User: How does a nanobody grip a mostly helical surface where greasy side chains lie among charged and amide groups, which need partners once water is displaced?

The target is a bacterial protein annotated as calpastatin: MKDAYNLQRFVDAQQPLFQQVLTELEAGQKRSHWMWFVFPQIQGLGRSDTARHYAITDLDEARAYLQHPVLGPRLEQCAAIIAPQVERSARQIFSSPDDMKLHSSMTLFSIAAPERPVFQKVLDTFFGGERDAMTVNLLSR

The starting nanobody is: QVQLQESGGGLVQAGGSLRLSCAVSGIEISKAYMYWYRQAPGKQRELVAIITPRGRRYYADSAKGRFTISRDNTKNTVYLQMDNLKPEDTAVYYCNAPYGNRQYWGQGTQVTVSS

Predicted structure:
């Protein structure tokens, strides 16, 4: 009922630019700075204040994120646009190190909601179906 | 005022076809990302198909090869052609558009596929 995880931080960050995010993903080239709050990662991967601010604390927060009426659809929609782009690598679309953030984020949400196949589809397309080992290790702690 | 209204659902025998329509007002669909979702009883809403402003089309694996998303920019209407329907396609089908700061949803149209 309440926003126990302050998911509003993601809604606020995405508000000015979500349409641009869709445009860049469809074009297959990320051109602006939004990775931290559009493809969130598990806590413990990044060291900056920005990385910590947008970190997902655990699977319960990841599930709450997916149940959010705005954020859940947005993440799924972004993943669905890139998943079929088999002609490009994650590095070509996102550059380094944002390609690694994609790997971490899709691993987190594929574990949080295995019934939503699009996250695993992104892992299949860009990462040989492999989960990000650092994310799996952090989730087991 | 943005409104999405689905139509074209109904009862159909397995192997049959249906064409769903989504009439859109308040958004120019030629410039929008338009989605079809569905929700079966007791299940979460799942993505079925996307059409982008550039006219690119994407499909969930469950729909690929059987469903076709299209649009008529003159009528500002999005379509979902569903062929070779199966009982597992039974669901409420929703049209969706992410626009501005919101997710806009239609009220849904029921599709029931009998064996």
């Amino acid at each position: 009922m309440k926003d126990a995880y302050n998911l509003q931080r993601f809604v606020d960050a995405q508000q000015p630019l979500f349409q641009q995010v869709l445009t860049e993903l469809e074009a297959g080239q990320k051109r602006s700075h939004w990775m931290w709050f559009v493809f969130p990662q598990i806590q413990g991967l990044g060291r900056s204040d920005t990385a910590r601010h947008y970190a997902i604390t655990d699977l319960d927060e990841a599930r709450a994120y997916l149940q959010h009426p705005v954020l859940g659809p947005r993440l799924e929609q972004c993943a669905a646009i890139i998943a079929p782009q088999v002609e490009r690598s994650a590095r070509q679309i996102f550059s380094s190190p944002d390609d690694m953030k994609l790997h971490s984020s899709m691993t987190l949400f594929s574990i949080a909601a295995p019934e939503r196949p699009v996250f695993q589809k992104v892992l299949d397309t860009f990462f040989g179906g492999e989960r990000d080992a650092m994310t799996v290790n952090l989730l087991s702690r | 005022q943005v409104q999405l209204q689905e139509s074209g659902g109904g009862l159909v025998q397995a192997g049959g076809s249906l064409r769903l329509s989504c009439a859109v007002s308040g958004i120019e669909i030629s410039k929008a990302y338009m989605y079809w979702y569905r929700q079966a009883p007791g299940k979460q809403r799942e993505l079925v198909a996307i059409i982008t402003p550039r006219g690119r089309r994407y499909y969930a694996d469950s729909a690929k090869g059987r469903f076709t998303i299209s649009r008529d920019n003159t009528k500002n209407t999005v379509y979902l052609q569903m062929d070779n329907l199966k009982p597992e396609d039974t669901a409420v089908y929703y049209c969706n558009a992410p626009y501005g700061n919101r997710q806009y949803w239609g009220q849904g149209t029921q599709v029931t596929v009998s064996s």

Advisor: It has to match shape and polarity together. All structures and binding changes here are computed predictions, unconfirmed by measurement. Numbering is sequential along each chain, with no antibody scheme. Each mutant is built on the incumbent, the best binder so far.

User: In CDR3, G100 grazes target Q19 and R74, while Q103 rests on target P73 and hydrogen-bonds to Q77. G100N with Q103D: keep or toss?

Advisor: Toss; predicted binding worsens greatly. The N100 backbone bonds to target Q19 and D103 forms a salt bridge with R74, but the glutamine's contacts vanish, as does binder P98's bond to Q19. Either substitution could be responsible.

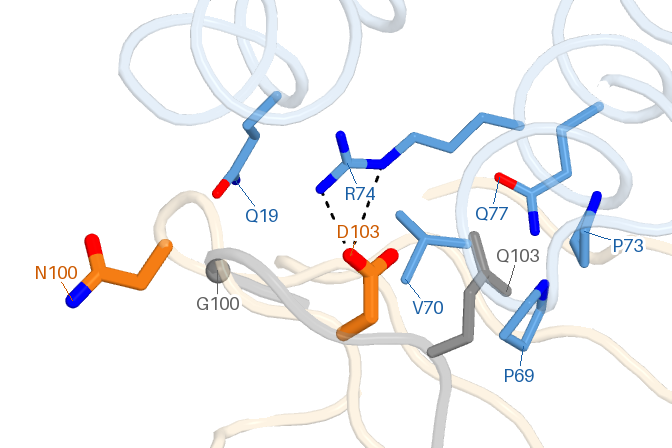
G100N and Q103D, with old side chains gray, new ones orange, and target residues including Q19, R74 and Q77 blue. Dashes in these pictures mark polar contacts in a single prediction; some don't hold up in repeat predictions, and the text doesn't count them.

User: Also in CDR3, N96 hydrogen-bonds to target Q77, while P98 touches L22 and Q77 and bonds to Q19 through its backbone. Does N96M with P98Y hold the target more firmly?

Advisor: No, far less firmly, by prediction. The binder cannot be placed reliably, so contacts offer no explanation.

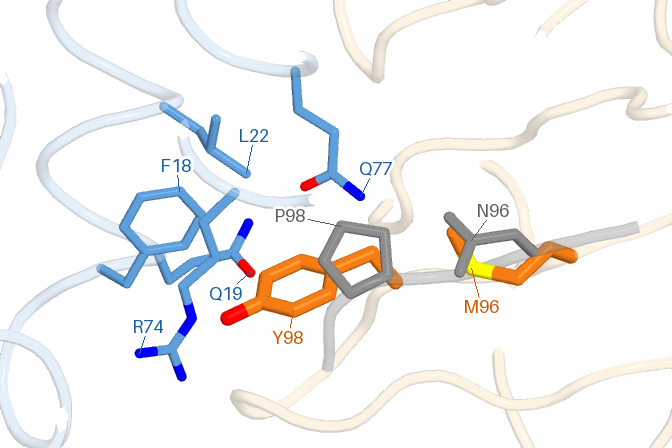
N96M and P98Y, with target Q19, L22 and Q77.

User: K31 in CDR1 makes no lasting target contact. Is the K31E mutant a better binder?

Advisor: No, they are predicted to be on par, so lysine stays. Glutamate also finds no steady partner, which probably explains why reversing the charge matters little.

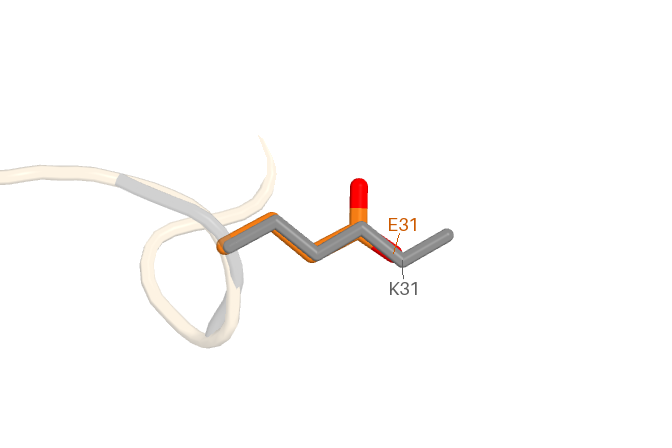
K31E, with no target residue near enough to draw.

User: R56 in CDR2 sits near target R88. Would R56L be an upgrade?

Advisor: Yes, a predicted upgrade, and this mutant becomes the incumbent. Leucine nestles against target I81, P84 and Q85, while binder I50 shifts from A80 to I81 and binder Y58 reaches A83. The gain plausibly comes from removing repulsion between positive charges while covering a largely nonpolar patch.

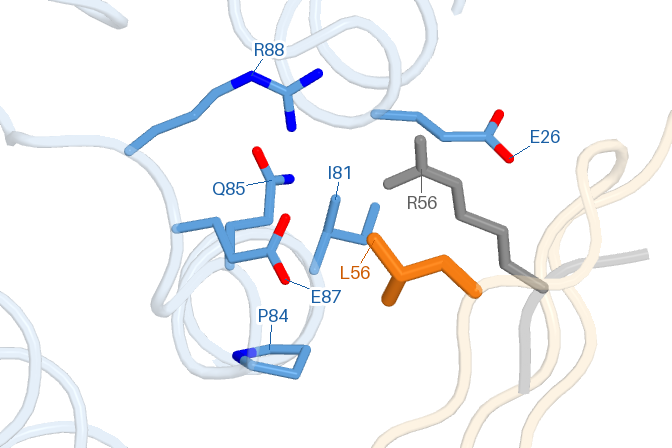
R56L, with target I81, P84, Q85 and R88.

User: Y33 in CDR1 lies against target L22, E26 and I81, hydrogen-bonding to E26 and the backbone of L22 and T23. Y33W, plus K31E at the noncontacting position: keep or toss?

Advisor: Toss; modelled binding worsens. Tryptophan touches target L22 and T23 without those hydrogen bonds. Since K31E alone looks neutral, suspicion falls on Y33W.

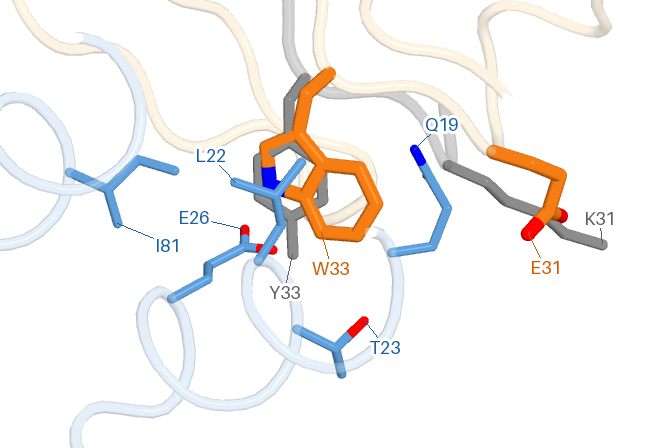
K31E and Y33W, with target L22, T23 and E26.

User: Y99 in CDR3 only brushes target Q19. Does Y99F tighten the grip?

Advisor: No, the computed grip is about as firm, and the incumbent stands. Phenylalanine brushes Q19 too, suggesting that this hydroxyl contributes little.

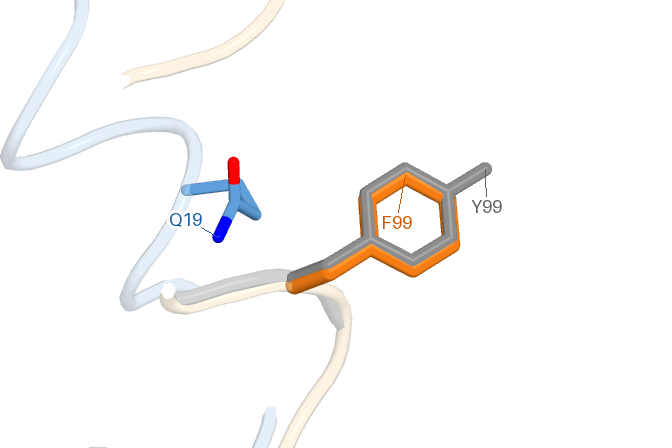
Y99F, with target Q19.

User: Binder P98 sits against target L22 and Q77, with its backbone bonded to Q19. Does P98L make a better binder?

Advisor: No, a much poorer one is predicted. Leucine touches target F18, Q19 and L22, but the backbone bond disappears and binder Y33 no longer lies against E26 and I81. Proline's compact, rigid ring may keep the loop and its neighbours aligned.

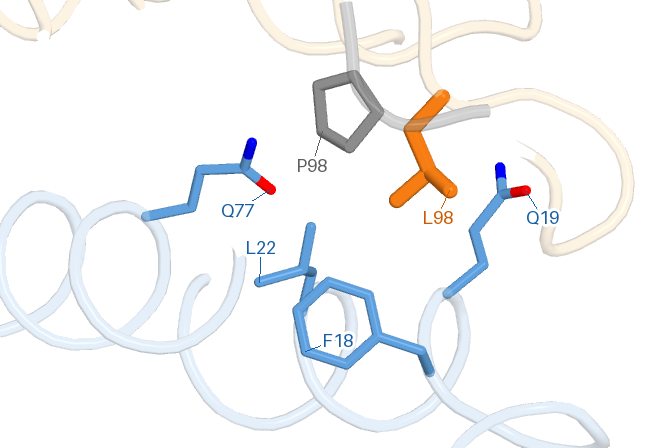
P98L, with target F18, Q19, L22 and Q77.

User: Suppose Y33W goes in alone, replacing the tyrosine bonded to target L22, T23 and E26. An upgrade?

Advisor: No, a predicted downgrade. Tryptophan contacts target L22, T23 and I81 but makes none of those bonds. A larger ring apparently cannot make up for a hydroxyl that both donates and accepts hydrogen bonds.

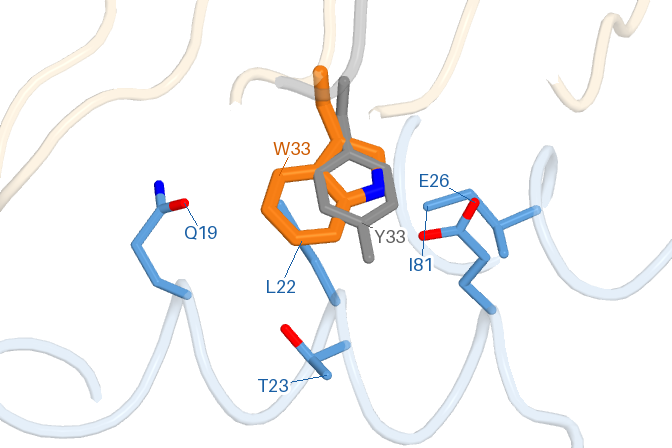
Y33W, with target L22, T23, E26 and I81.

User: R54 in CDR2 leans on target E26 and A27, and its backbone bonds to E26. R54Y: keep or toss?

Advisor: Toss; predicted binding falls sharply. The nanobody docks differently, with tyrosine against target R116 and P117 and bonded to the E115 backbone. Losing a positive charge near E26 may undermine the original arrangement.

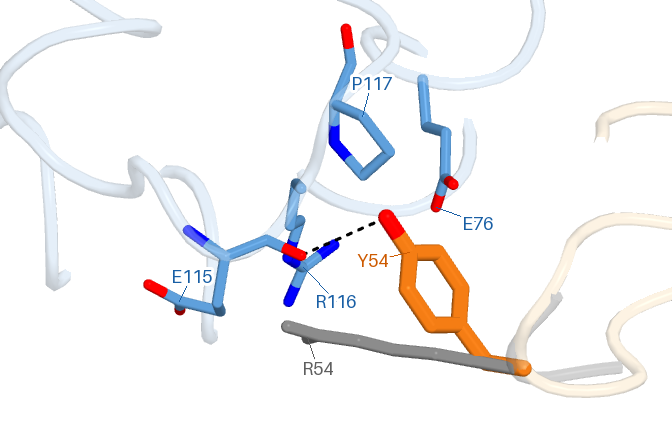
R54Y, with the old binder overlaid on the new pose beside target E115, R116 and P117.

User: Binder L56 covers target I81, P84 and Q85. Does L56W bind more firmly?

Advisor: No, less firmly in the model. Tryptophan leaves that patch and merely skims target E26, while binder Y58 loses A83 and V118. The ring is probably too bulky to sit where leucine does.

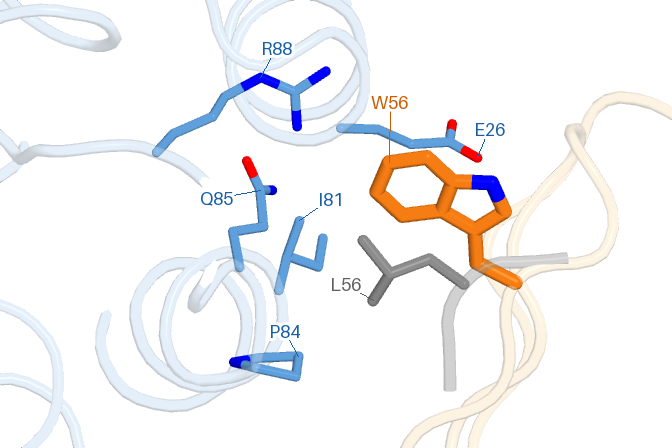
L56W, with target E26, I81, P84 and Q85.

User: Binder Q103 meets target P73 and bonds to Q77. Does Q103D alone beat the incumbent?

Advisor: No, it is expected to bind far worse. Aspartate again trades those contacts for a salt bridge with target R74, so the harm does not require G100N. The ion pair may not repay the lost contacts and the cost of stripping water from a charge.

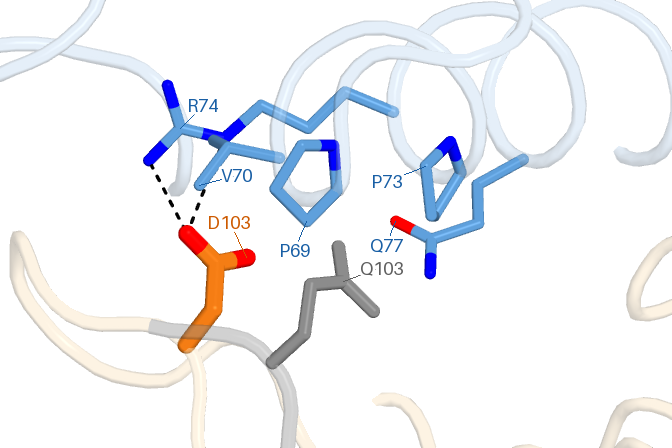
Q103D, with target P73, R74 and Q77.

User: T52 in CDR2 both presses against target E26 and hydrogen-bonds to it. Would T52S be an upgrade?

Advisor: No, a computed downgrade. Serine retains the bond but loses the packing, and binder R54's backbone bond to E26 goes too. Threonine's methyl group likely steadies this corner.

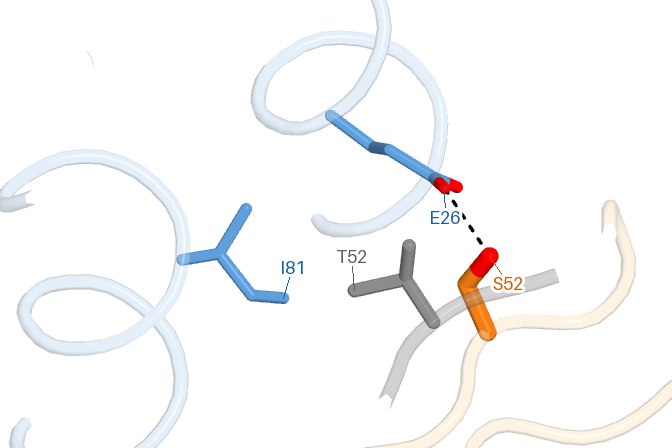
T52S, with target E26 and I81.

User: R54I replaces the binder arginine beside target E26 and A27. Keep or toss?

Advisor: Toss; predicted binding is far weaker. Isoleucine has no stable target contact, and the nanobody again sits differently. As with tyrosine, an uncharged side chain seems ill suited here.

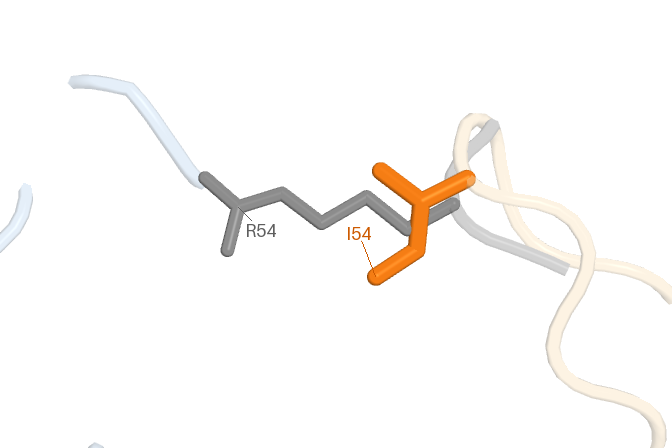
R54I, with the old binder overlaid on the new pose and no target residue near enough to draw.

User: Binder Y33 bonds to target L22, T23 and E26, whereas Y99 hardly reaches Q19. Does Y33W with Y99F hold more firmly?

Advisor: No, less firmly, according to the prediction. F99 still grazes target Q19, and W33 touches L22, T23 and I81 without hydrogen bonds. This resembles Y33W alone, the likely cause.

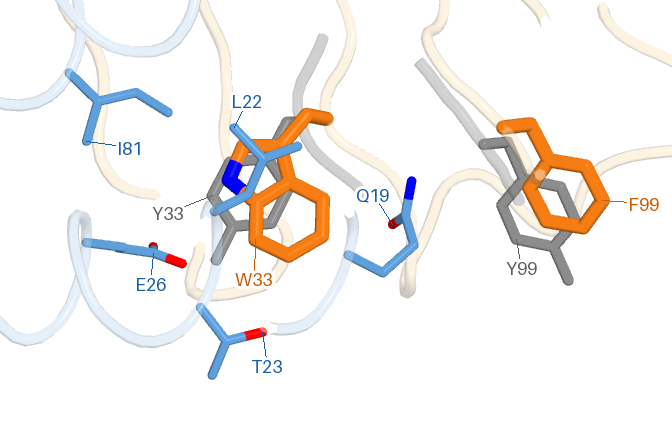
Y33W and Y99F, with target Q19, L22, T23 and I81.

User: Binder R54 and P98 make backbone bonds to target E26 and Q19, respectively. Is R54V with P98S a better binder?

Advisor: No, it is predicted to be much poorer. Valine touches target E26 and serine bonds to Q77, but both backbone bonds are gone, and binder L56 slips off I81 and P84. Both loops may be displaced, though the blame cannot be divided.

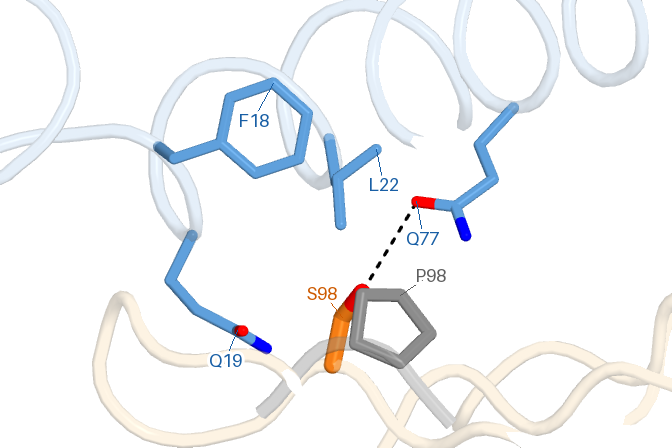
P98S, with target F18, Q19, L22 and Q77.

User: Suppose R54K and Y99F go in together, where arginine contacts target E26 and A27 and tyrosine skims Q19. An upgrade?

Advisor: Yes, a predicted upgrade, and both are carried forward. Lysine retains the packing and backbone bond with target E26, F99 stays marginal, and binder I50 regains A80. Since Y99F alone changes little, R54K is the likelier contributor. Keeping a flexible, positive side chain may preserve the pose, but the contacts do not clearly explain an advantage over arginine.

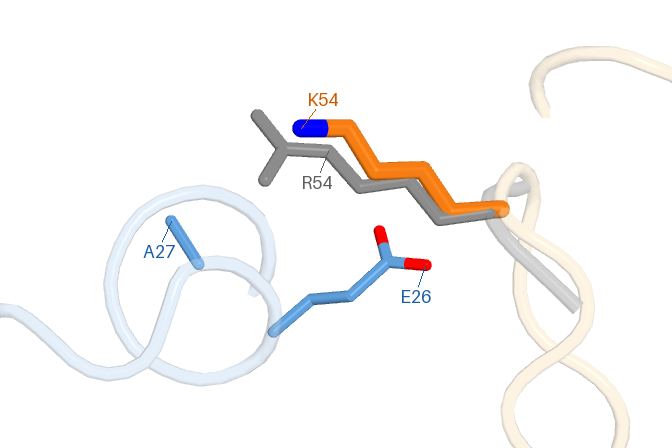
R54K, with target E26 and A27.

User: Which design comes out best overall?

Advisor: The one carrying R54K, R56L and Y99F, which is predicted to bind far better than the starting nanobody, with a confidently modelled interface.

Its sequence is: QVQLQESGGGLVQAGGSLRLSCAVSGIEISKAYMYWYRQAPGKQRELVAIITPKGLRYYADSAKGRFTISRDNTKNTVYLQMDNLKPEDTAVYYCNAPFGNRQYWGQGTQVTVSS

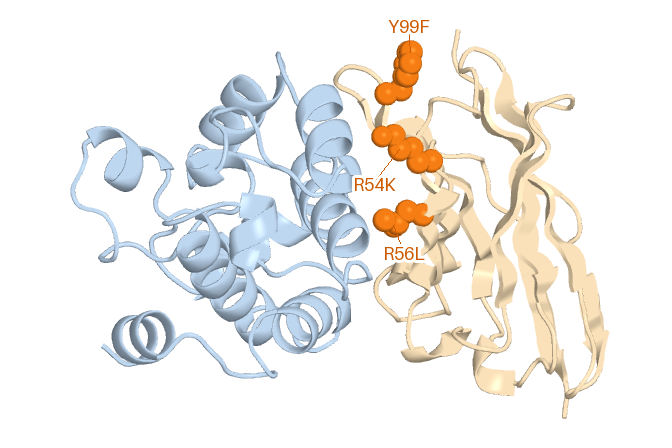
The final complex, with the target pale blue, the binder pale orange and the substituted side chains as orange spheres.

User: What does this target want from a binder?

Advisor: Around target E26, the predictions favor tyrosine at binder position 33 for its hydrogen bonds, threonine at 52 for bonding plus packing, and a flexible positive residue at 54, probably best as lysine. Over target I81 and P84, they favor a medium-sized hydrophobic residue, leucine, at 56, flanked by binder I50 and Y58.

In CDR3, they favor proline at 98, against target Q19 and L22, and glutamine at 103, against P73 and Q77. Binder Y37 and N96 also bond to Q77, and binder D61 pairs with target K121, though none is tested alone. Binder positions 31 and 99 appear tolerant.

The predictions argue against tryptophan at 33 or 56, arginine at 56, serine at 52, aromatic or branched residues at 54, replacing proline 98, and aspartate at 103, even though it offers a salt bridge.